The target is a DUF5666 domain-containing protein from Bacillota, and the chain used here may be just one of its domains.

Target sequence: MSFCENIWDSDQGETIKIQGGTIENIMHSADADYVKTVCRLQKDSRIQSVVVMIVDEHTLIHCSDGKRITSRDLKEGMTVDAWISKAMTKSIPSQARAYRIIVKSSPCGTAVTDGRVAGIDLHNGFLYTGIPGKPESQIRFVVTENTPILDRRGSRIRLRDLKQGDRVRVEHADFMTASIPPQTTAFAIKKY

The site spans a set of strands, which carry the target's Met27, Tyr34, Lys36 and Val52, and two neighboring loops, one bearing Arg46 and Ile47, the other Ser91, Ile92 and Pro93. The binder is a helical miniprotein of 91 residues.

Starting binder: NPITKEEVEKAYEKVEDIIEDNKRILEILEKLKPEDEEDKEFVEELKEKIEKEIEYYEKVLENRDSISPEQIKMLLFAANLIFRDIILRLL

A model of the two together, with the target as the first chain:
């Protein structure tokens, strides 16, 4: 679940940070792209907030790994961090200029975790790495039917074929939720 | 590109639907009797936000002669009933 957070208590300027916002829709115009972005007001809030980000040629957009991309690469469903102007319109939803956007989800923002399987949840499609029984040491990976899982020889195996203690390398989204254990999406898994 | 009469009509219909749905949500929330203190605070916060949205959209309808083409496009693109899924979860 994405969330939006006002990280603003300094004299640094006129900026609000959206952390883990979800792009719901995009309207393209000649001068700018309008990016409907959904997030929660606070990490623990059950109330969603919507901001329309105004994205133009001056907006710095990149993947979590630093790769520069353009607004044409933004798509519905992407998870982003963004820095937007506090000077918002009075409309509902409010509109604000975006200064910087980091795309945290596919196709951007991959990371690699090397670890040992702490557990498997076949019903919900989760792989846990870390120390069994200690959620704060773990990472929860979302695994789907389309997630390739390969053994040491490169042969395709299934999530059910992994067991506690197995050594794995997980390619995954750079973004993780603030939960315990942190959750992210697995793009590929290799068992050693 | 110029705003069509069809787009204007769709925008106001959307606004009227949002107002009607938000009023129905307020009726549901007023009948809830949460016992949990966290849920009580959540319900009050939600009521306040919904009331502000109703007020905003009612002003849009009252001032339709002053609405710019840009605002019409924004209403078609971005305005929606954002709290519907939350209410379904409370029920």

All structures and outcomes here are computed rather than measured. In the starting model, the binder's second helix runs along both target loops, while its third helix rests on the strands. Each step makes several replacements in the running best, initially this design.

It seems that E45D/Y57H/F77Q/I86F is very unfavorable to predicted binding. No reliable pose emerges. The binder's Glu45 had leaned on target Ile47, its Tyr57 had hydrogen-bonded to the backbone of target Ile92, and its Phe77 had covered the strands. Putting polar glutamine on that largely nonpolar patch is a plausible cost, though not separable from the rest.

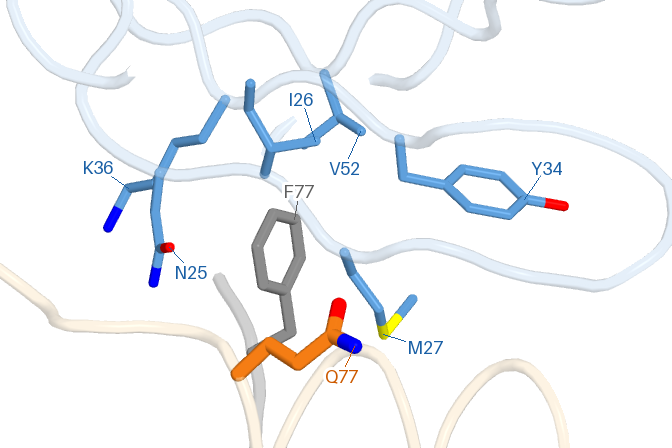
F77Q on the earlier pose near target Met27, Tyr34, Lys36 and Val52, with the old side chain gray, the new one orange and target residues blue. Throughout, dashed lines are the polar contacts of just the one model drawn; the description keeps to bonds found in a majority of the models.

For D39L/K49F, the computed effect on binding is strongly unfavorable. The complex cannot be placed with confidence. Leucine cannot keep the salt bridge from binder Asp39 to target Arg46, and a rigid ring may fit poorly where the binder's flexible Lys49 lay against target Ile47.

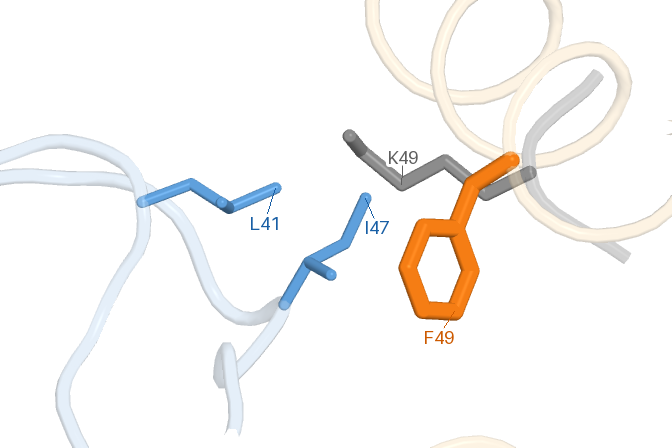
K49F beside target Leu41 and Ile47.

The K33E/F83H variant is predicted to associate more readily than the running best, and takes its place. Neither new side chain holds a steady contact, and binder Phe83 had only grazed target Ile47 and Gln48. Elsewhere, binder Glu45 gains a hydrogen bond to target Ser45, so the benefit may be indirect.

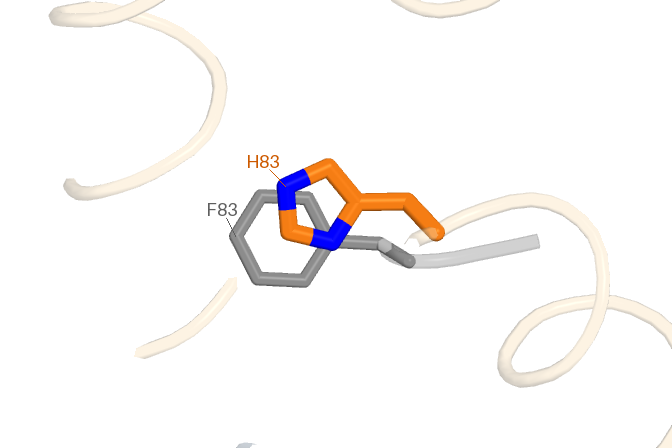
F83H, with the old binder laid onto the new pose and no target residue close enough to draw.

With L46W/Y56F/Y57R/A78Y, modelled binding worsens sharply. No dependable pose is found. The binder's Leu46 had packed against target Ile47, its two tyrosines against target Ile92, and its Ala78 against target Pro93. Large rings at binder positions 46 and 78 may crowd places that suited smaller side chains.

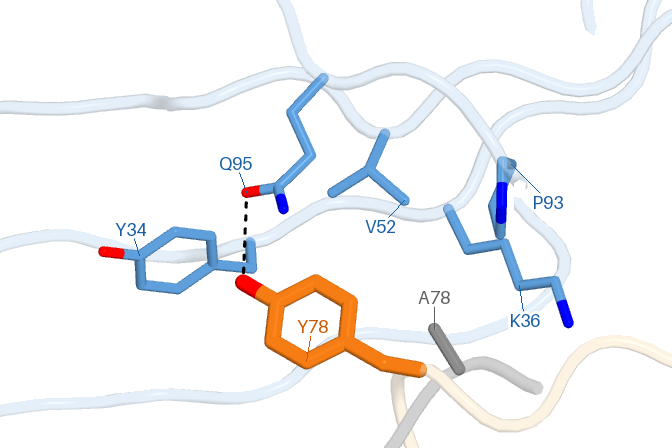
A78Y among target Tyr34, Lys36, Val52, Pro93 and Gln95.

Looking at M74I/L76N/A78R/N80D, the predicted verdict is very unfavorable. The pose becomes uncertain. Binder Met74 had rested on target Tyr34 and Gln95, and binder Asn80 had hydrogen-bonded to target Glu24. Aspartate could repel that glutamate, while arginine at binder position 78 brings bulk and positive charge near target Lys36.

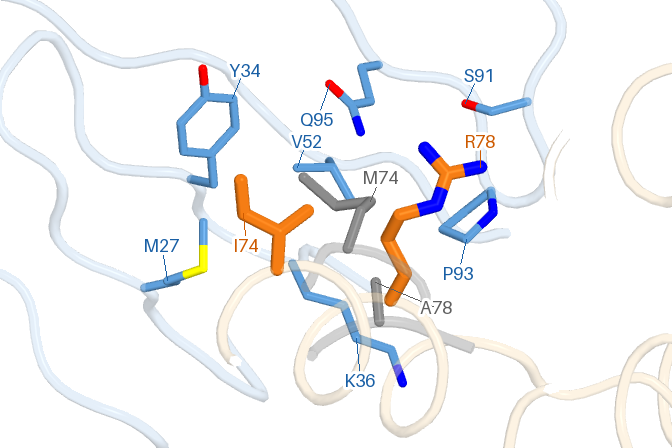
M74I and A78R near target Tyr34, Lys36, Pro93 and Gln95.

Against the target, the Y57K/N80L form is expected to perform far worse than the running best. It has no trustworthy pose. Lysine lacks the ring that binder Tyr57 laid on target Ile92, and leucine cannot offer a side-chain hydrogen bond to target Glu24. Either loss could matter.

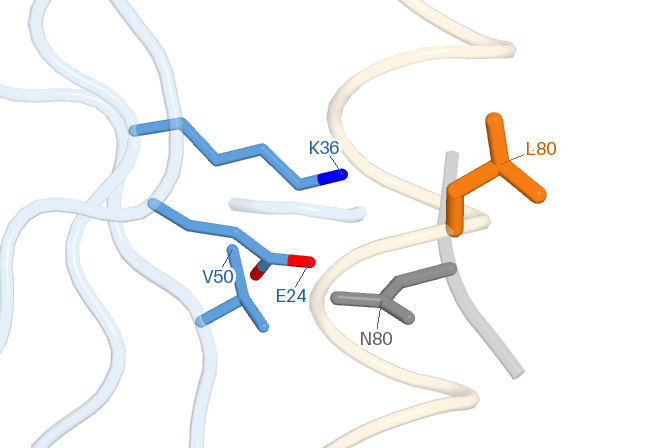
N80L on the earlier pose, near target Glu24, Lys36 and Val50.

Placed in the running best, L46V/E53I/F77L appears highly unfavorable to modelled binding. The binder finds no clear placement. Valine has less reach than binder Leu46 toward target Ile47, isoleucine reshapes the contact of binder Glu53 with target Ile92, and leucine offers the strands less surface than Phe77. Nonpolar character alone does not seem sufficient.

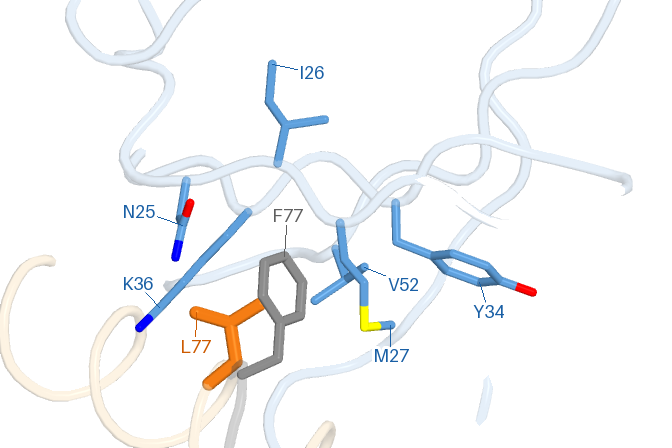
F77L on the earlier pose, facing target Asn25, Ile26, Met27, Tyr34, Lys36 and Val52.

The predicted effect of E38R/F42Y/A78G on binding is unfavorable. Binder Tyr42 keeps the old packing on target Arg46 and Ile47, and the binder's backbone at 77 and 78 hydrogen-bonds to target Lys36. However, binder Ile82 loses target Ser49. Binder Arg38 grazes target Arg46 as glutamate did, but now with a like charge, which may count against it.

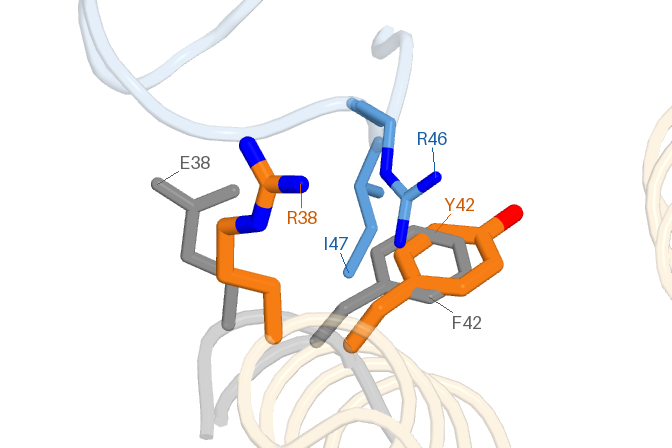
F42Y and E38R beside target Arg46 and Ile47.

In the model, the E38R/D39G variant binds less readily than the running best. Neither position keeps a steady contact, so the salt bridge to target Arg46 is gone, and binder Glu45 also loses its hydrogen bond to target Ser45. Removing two acids near an arginine is a likely explanation.

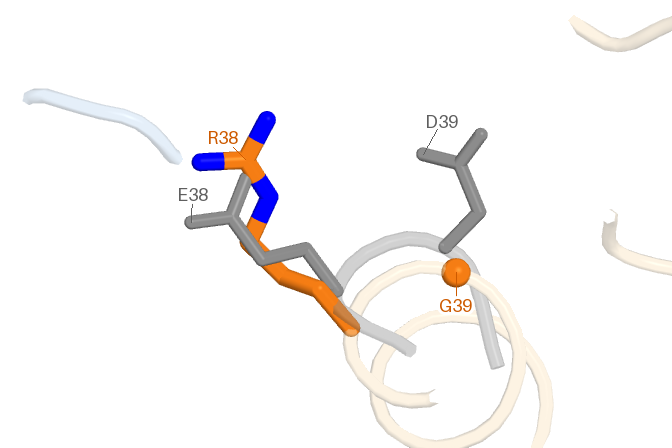
E38R and D39G, with the old binder laid onto the new pose and no target residue close enough to draw.

With E38D/A78G/N80S, predicted binding improves, and this becomes the running best. Binder Asp38 keeps a negative charge at the edge of target Arg46. The binder's Gly78 and Ser80 only brush target Lys36 and Val50, where their predecessors held target Pro93 and Glu24, but its Phe77 gains a backbone hydrogen bond to target Lys36. That bond accompanied A78G before, so glycine may let the backbone approach, although that variant lost ground overall.

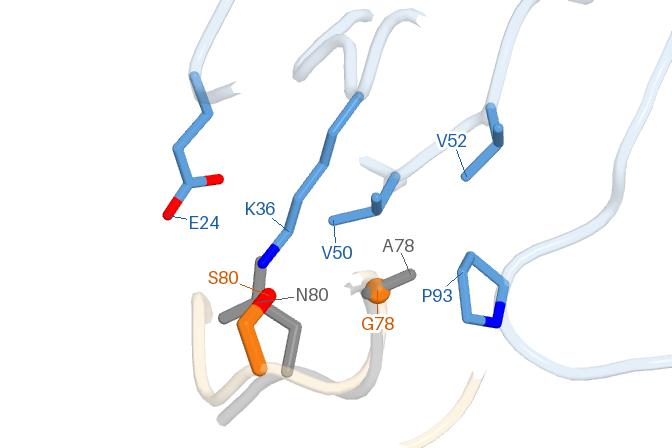
A78G and N80S near target Glu24, Lys36, Val50 and Pro93.

For E48K/E62K/S66K/K73R, the computed verdict is favorable, and all four replacements are carried forward. Only binder Arg73 reaches the target, lightly, at Met27. Binder Met74 adds packing on target Pro93, and binder Ala79 a backbone hydrogen bond to target Lys36. Binder Lys49 trades a hydrogen bond to target Ser49 for packing, while binder Ile82 leaves target Val50. These shifts single out no one replacement.

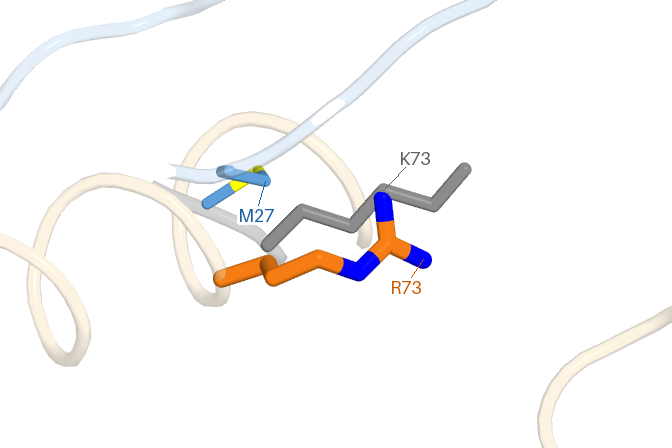
K73R beside target Met27.

The E70S/I87L form is predicted to perform worse than the running best. Neither position touches the target steadily, before or after. The new contacts of binder Met74 and Ala79 disappear, along with a hydrogen bond that binder Ser80 had by now formed to target Glu24. Binder Lys49, Tyr57 and Ile82 regain earlier contacts, apparently without compensating.

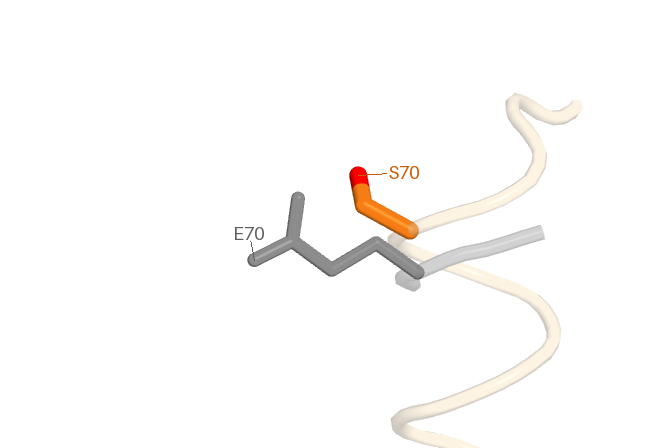
E70S, with the old binder laid onto the new pose and no target residue close enough to draw.

It seems that E53N/Y56G/G78N is deeply unfavorable to computed binding. No convincing pose remains. The first two replacements trim the binder's packing on target Ser91 and Ile92, and glycine can also weaken a helix. Asparagine at binder position 78, like tyrosine and arginine earlier, may be too large.

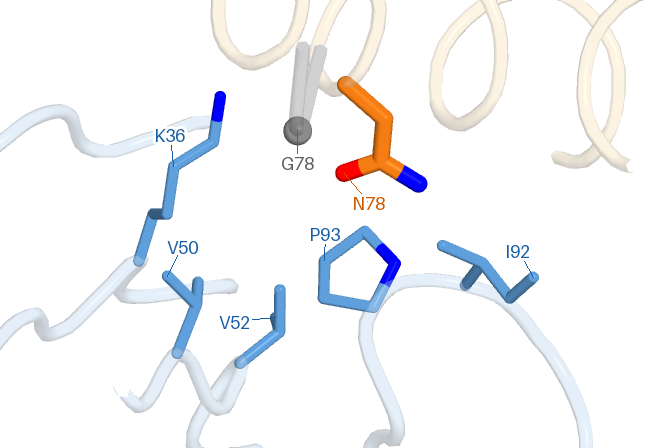
G78N among target Lys36, Val50, Val52, Ile92 and Pro93.

The modelled effect of I18V/P34L is unfavorable. Both positions lie away from the target, so direct contacts do not explain it. Elsewhere the binder recovers two hydrogen bonds but loses its contacts from Met74, Ser80 and Ile82 to target Pro93, Glu24 and Val38, respectively. Its Lys14 also approaches the like-charged target Lys36.

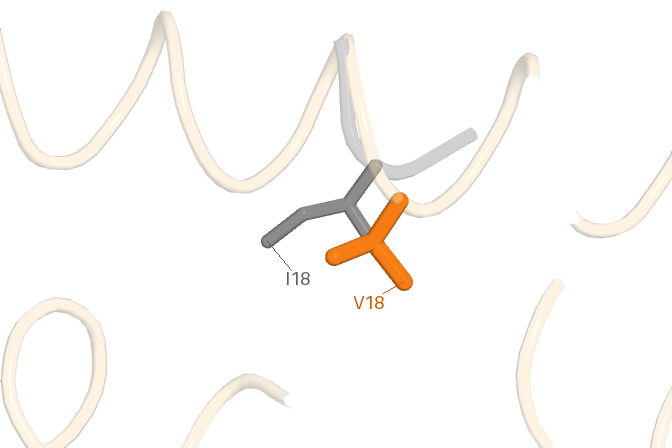
I18V, with no target residue close enough to draw.

The L46G/R73V variant is expected to associate far less readily than the running best. Its pose is unresolved. Glycine removes the side chain that binder Leu46 set against target Ile47, probably a greater loss than the light touch of binder Arg73 on target Met27.

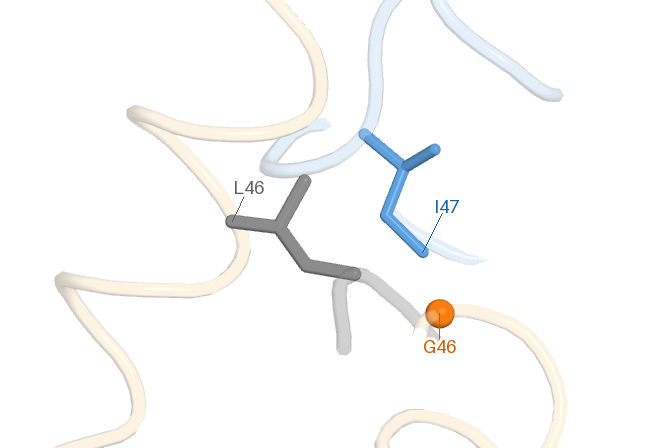
L46G beside target Ile47.

With Y12F/E33D/P34L/F77L, predicted binding worsens greatly. The first three positions make no steady target contact. Binder Leu77 keeps the backbone hydrogen bond to target Lys36 but, unlike phenylalanine, packs on neither that residue nor target Ile26. Binder Lys49, Met74 and Ala79 each lose a contact too. The missing ring is a reasonable suspect, though P34L also appeared in an earlier setback.

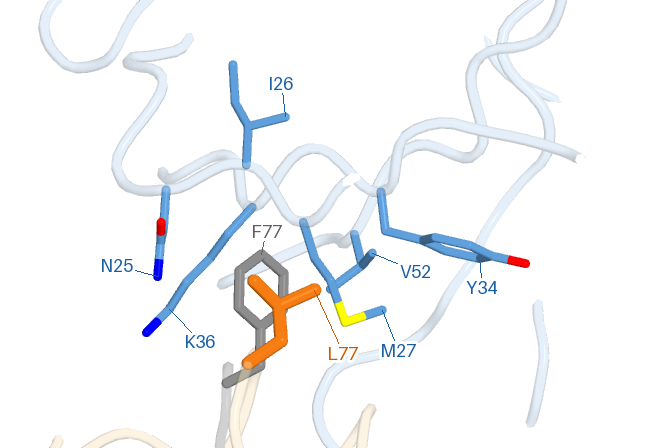
F77L facing target Asn25, Ile26, Met27, Tyr34, Lys36 and Val52.

Looking at F42Y/Y57L/S80I/I82E, the modelled verdict is strongly unfavorable. No secure pose is obtained. Glutamate puts a charge where binder Ile82 packed on target Val38, Gln48 and Ser49, while isoleucine cannot reproduce the bond from binder Ser80 to target Glu24. The binder's Tyr57 ring also leaves target Ile92.

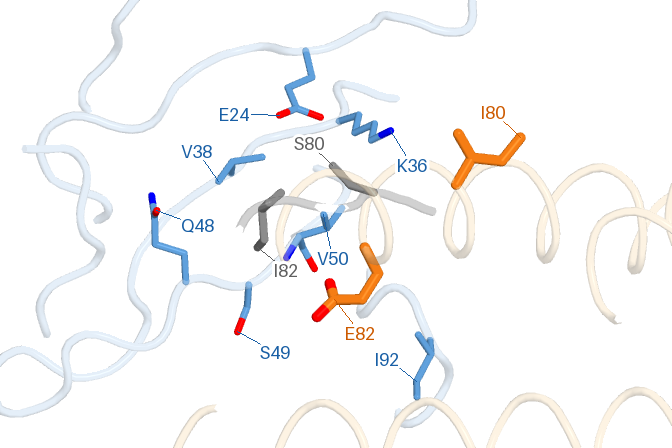
I82E and S80I on the earlier pose, near target Glu24, Lys36, Val38, Gln48 and Ser49.

The overall best design carries K33E/E38D/E48K/E62K/S66K/K73R/A78G/N80S/F83H. It is predicted to bind far better than the start, with a confidently modelled interface. Here binder Asp38 makes a backbone hydrogen bond with target Arg46, and binder His83 packs on target Ile47 and Gln48, hydrogen-bonding to the latter's backbone.

Final binder: NPITKEEVEKAYEKVEDIIEDNKRILEILEKLEPEDEDDKEFVEELKKKIEKEIEYYEKVLKNRDKISPEQIRMLLFGASLIHRDIILRLL

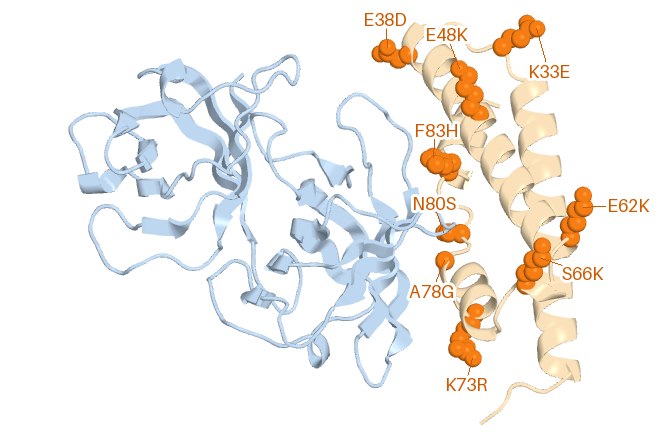
The final complex, with the target pale blue, the binder pale orange and side chains that differ from the start as orange spheres.

Since no replacement is tested alone, the lessons are inferences. On the strands, the predictions favor a broad aromatic ring at binder position 77, over target Met27, Tyr34 and Val52, flanked by Met74 and nonpolar Ile82. They favor a tiny residue at binder position 78, with nearby backbone free to hydrogen-bond to target Lys36, and a small, neutral polar one at 80 for target Glu24. Along the loops, they favor acids at binder positions 38 and 39 for target Arg46, the binder's Phe42, Leu46 and Lys49 around target Ile47, and its Glu53, Tyr56 and Tyr57 against target Ile92.

In the binder, the predictions argue against bulk at 78, an acidic or nonpolar side chain at 80, positive charge at 38, and replacing Leu46, Tyr57 or Phe77. Positions away from the interface deserve care too, since changing them can shift the modelled contacts for better or worse.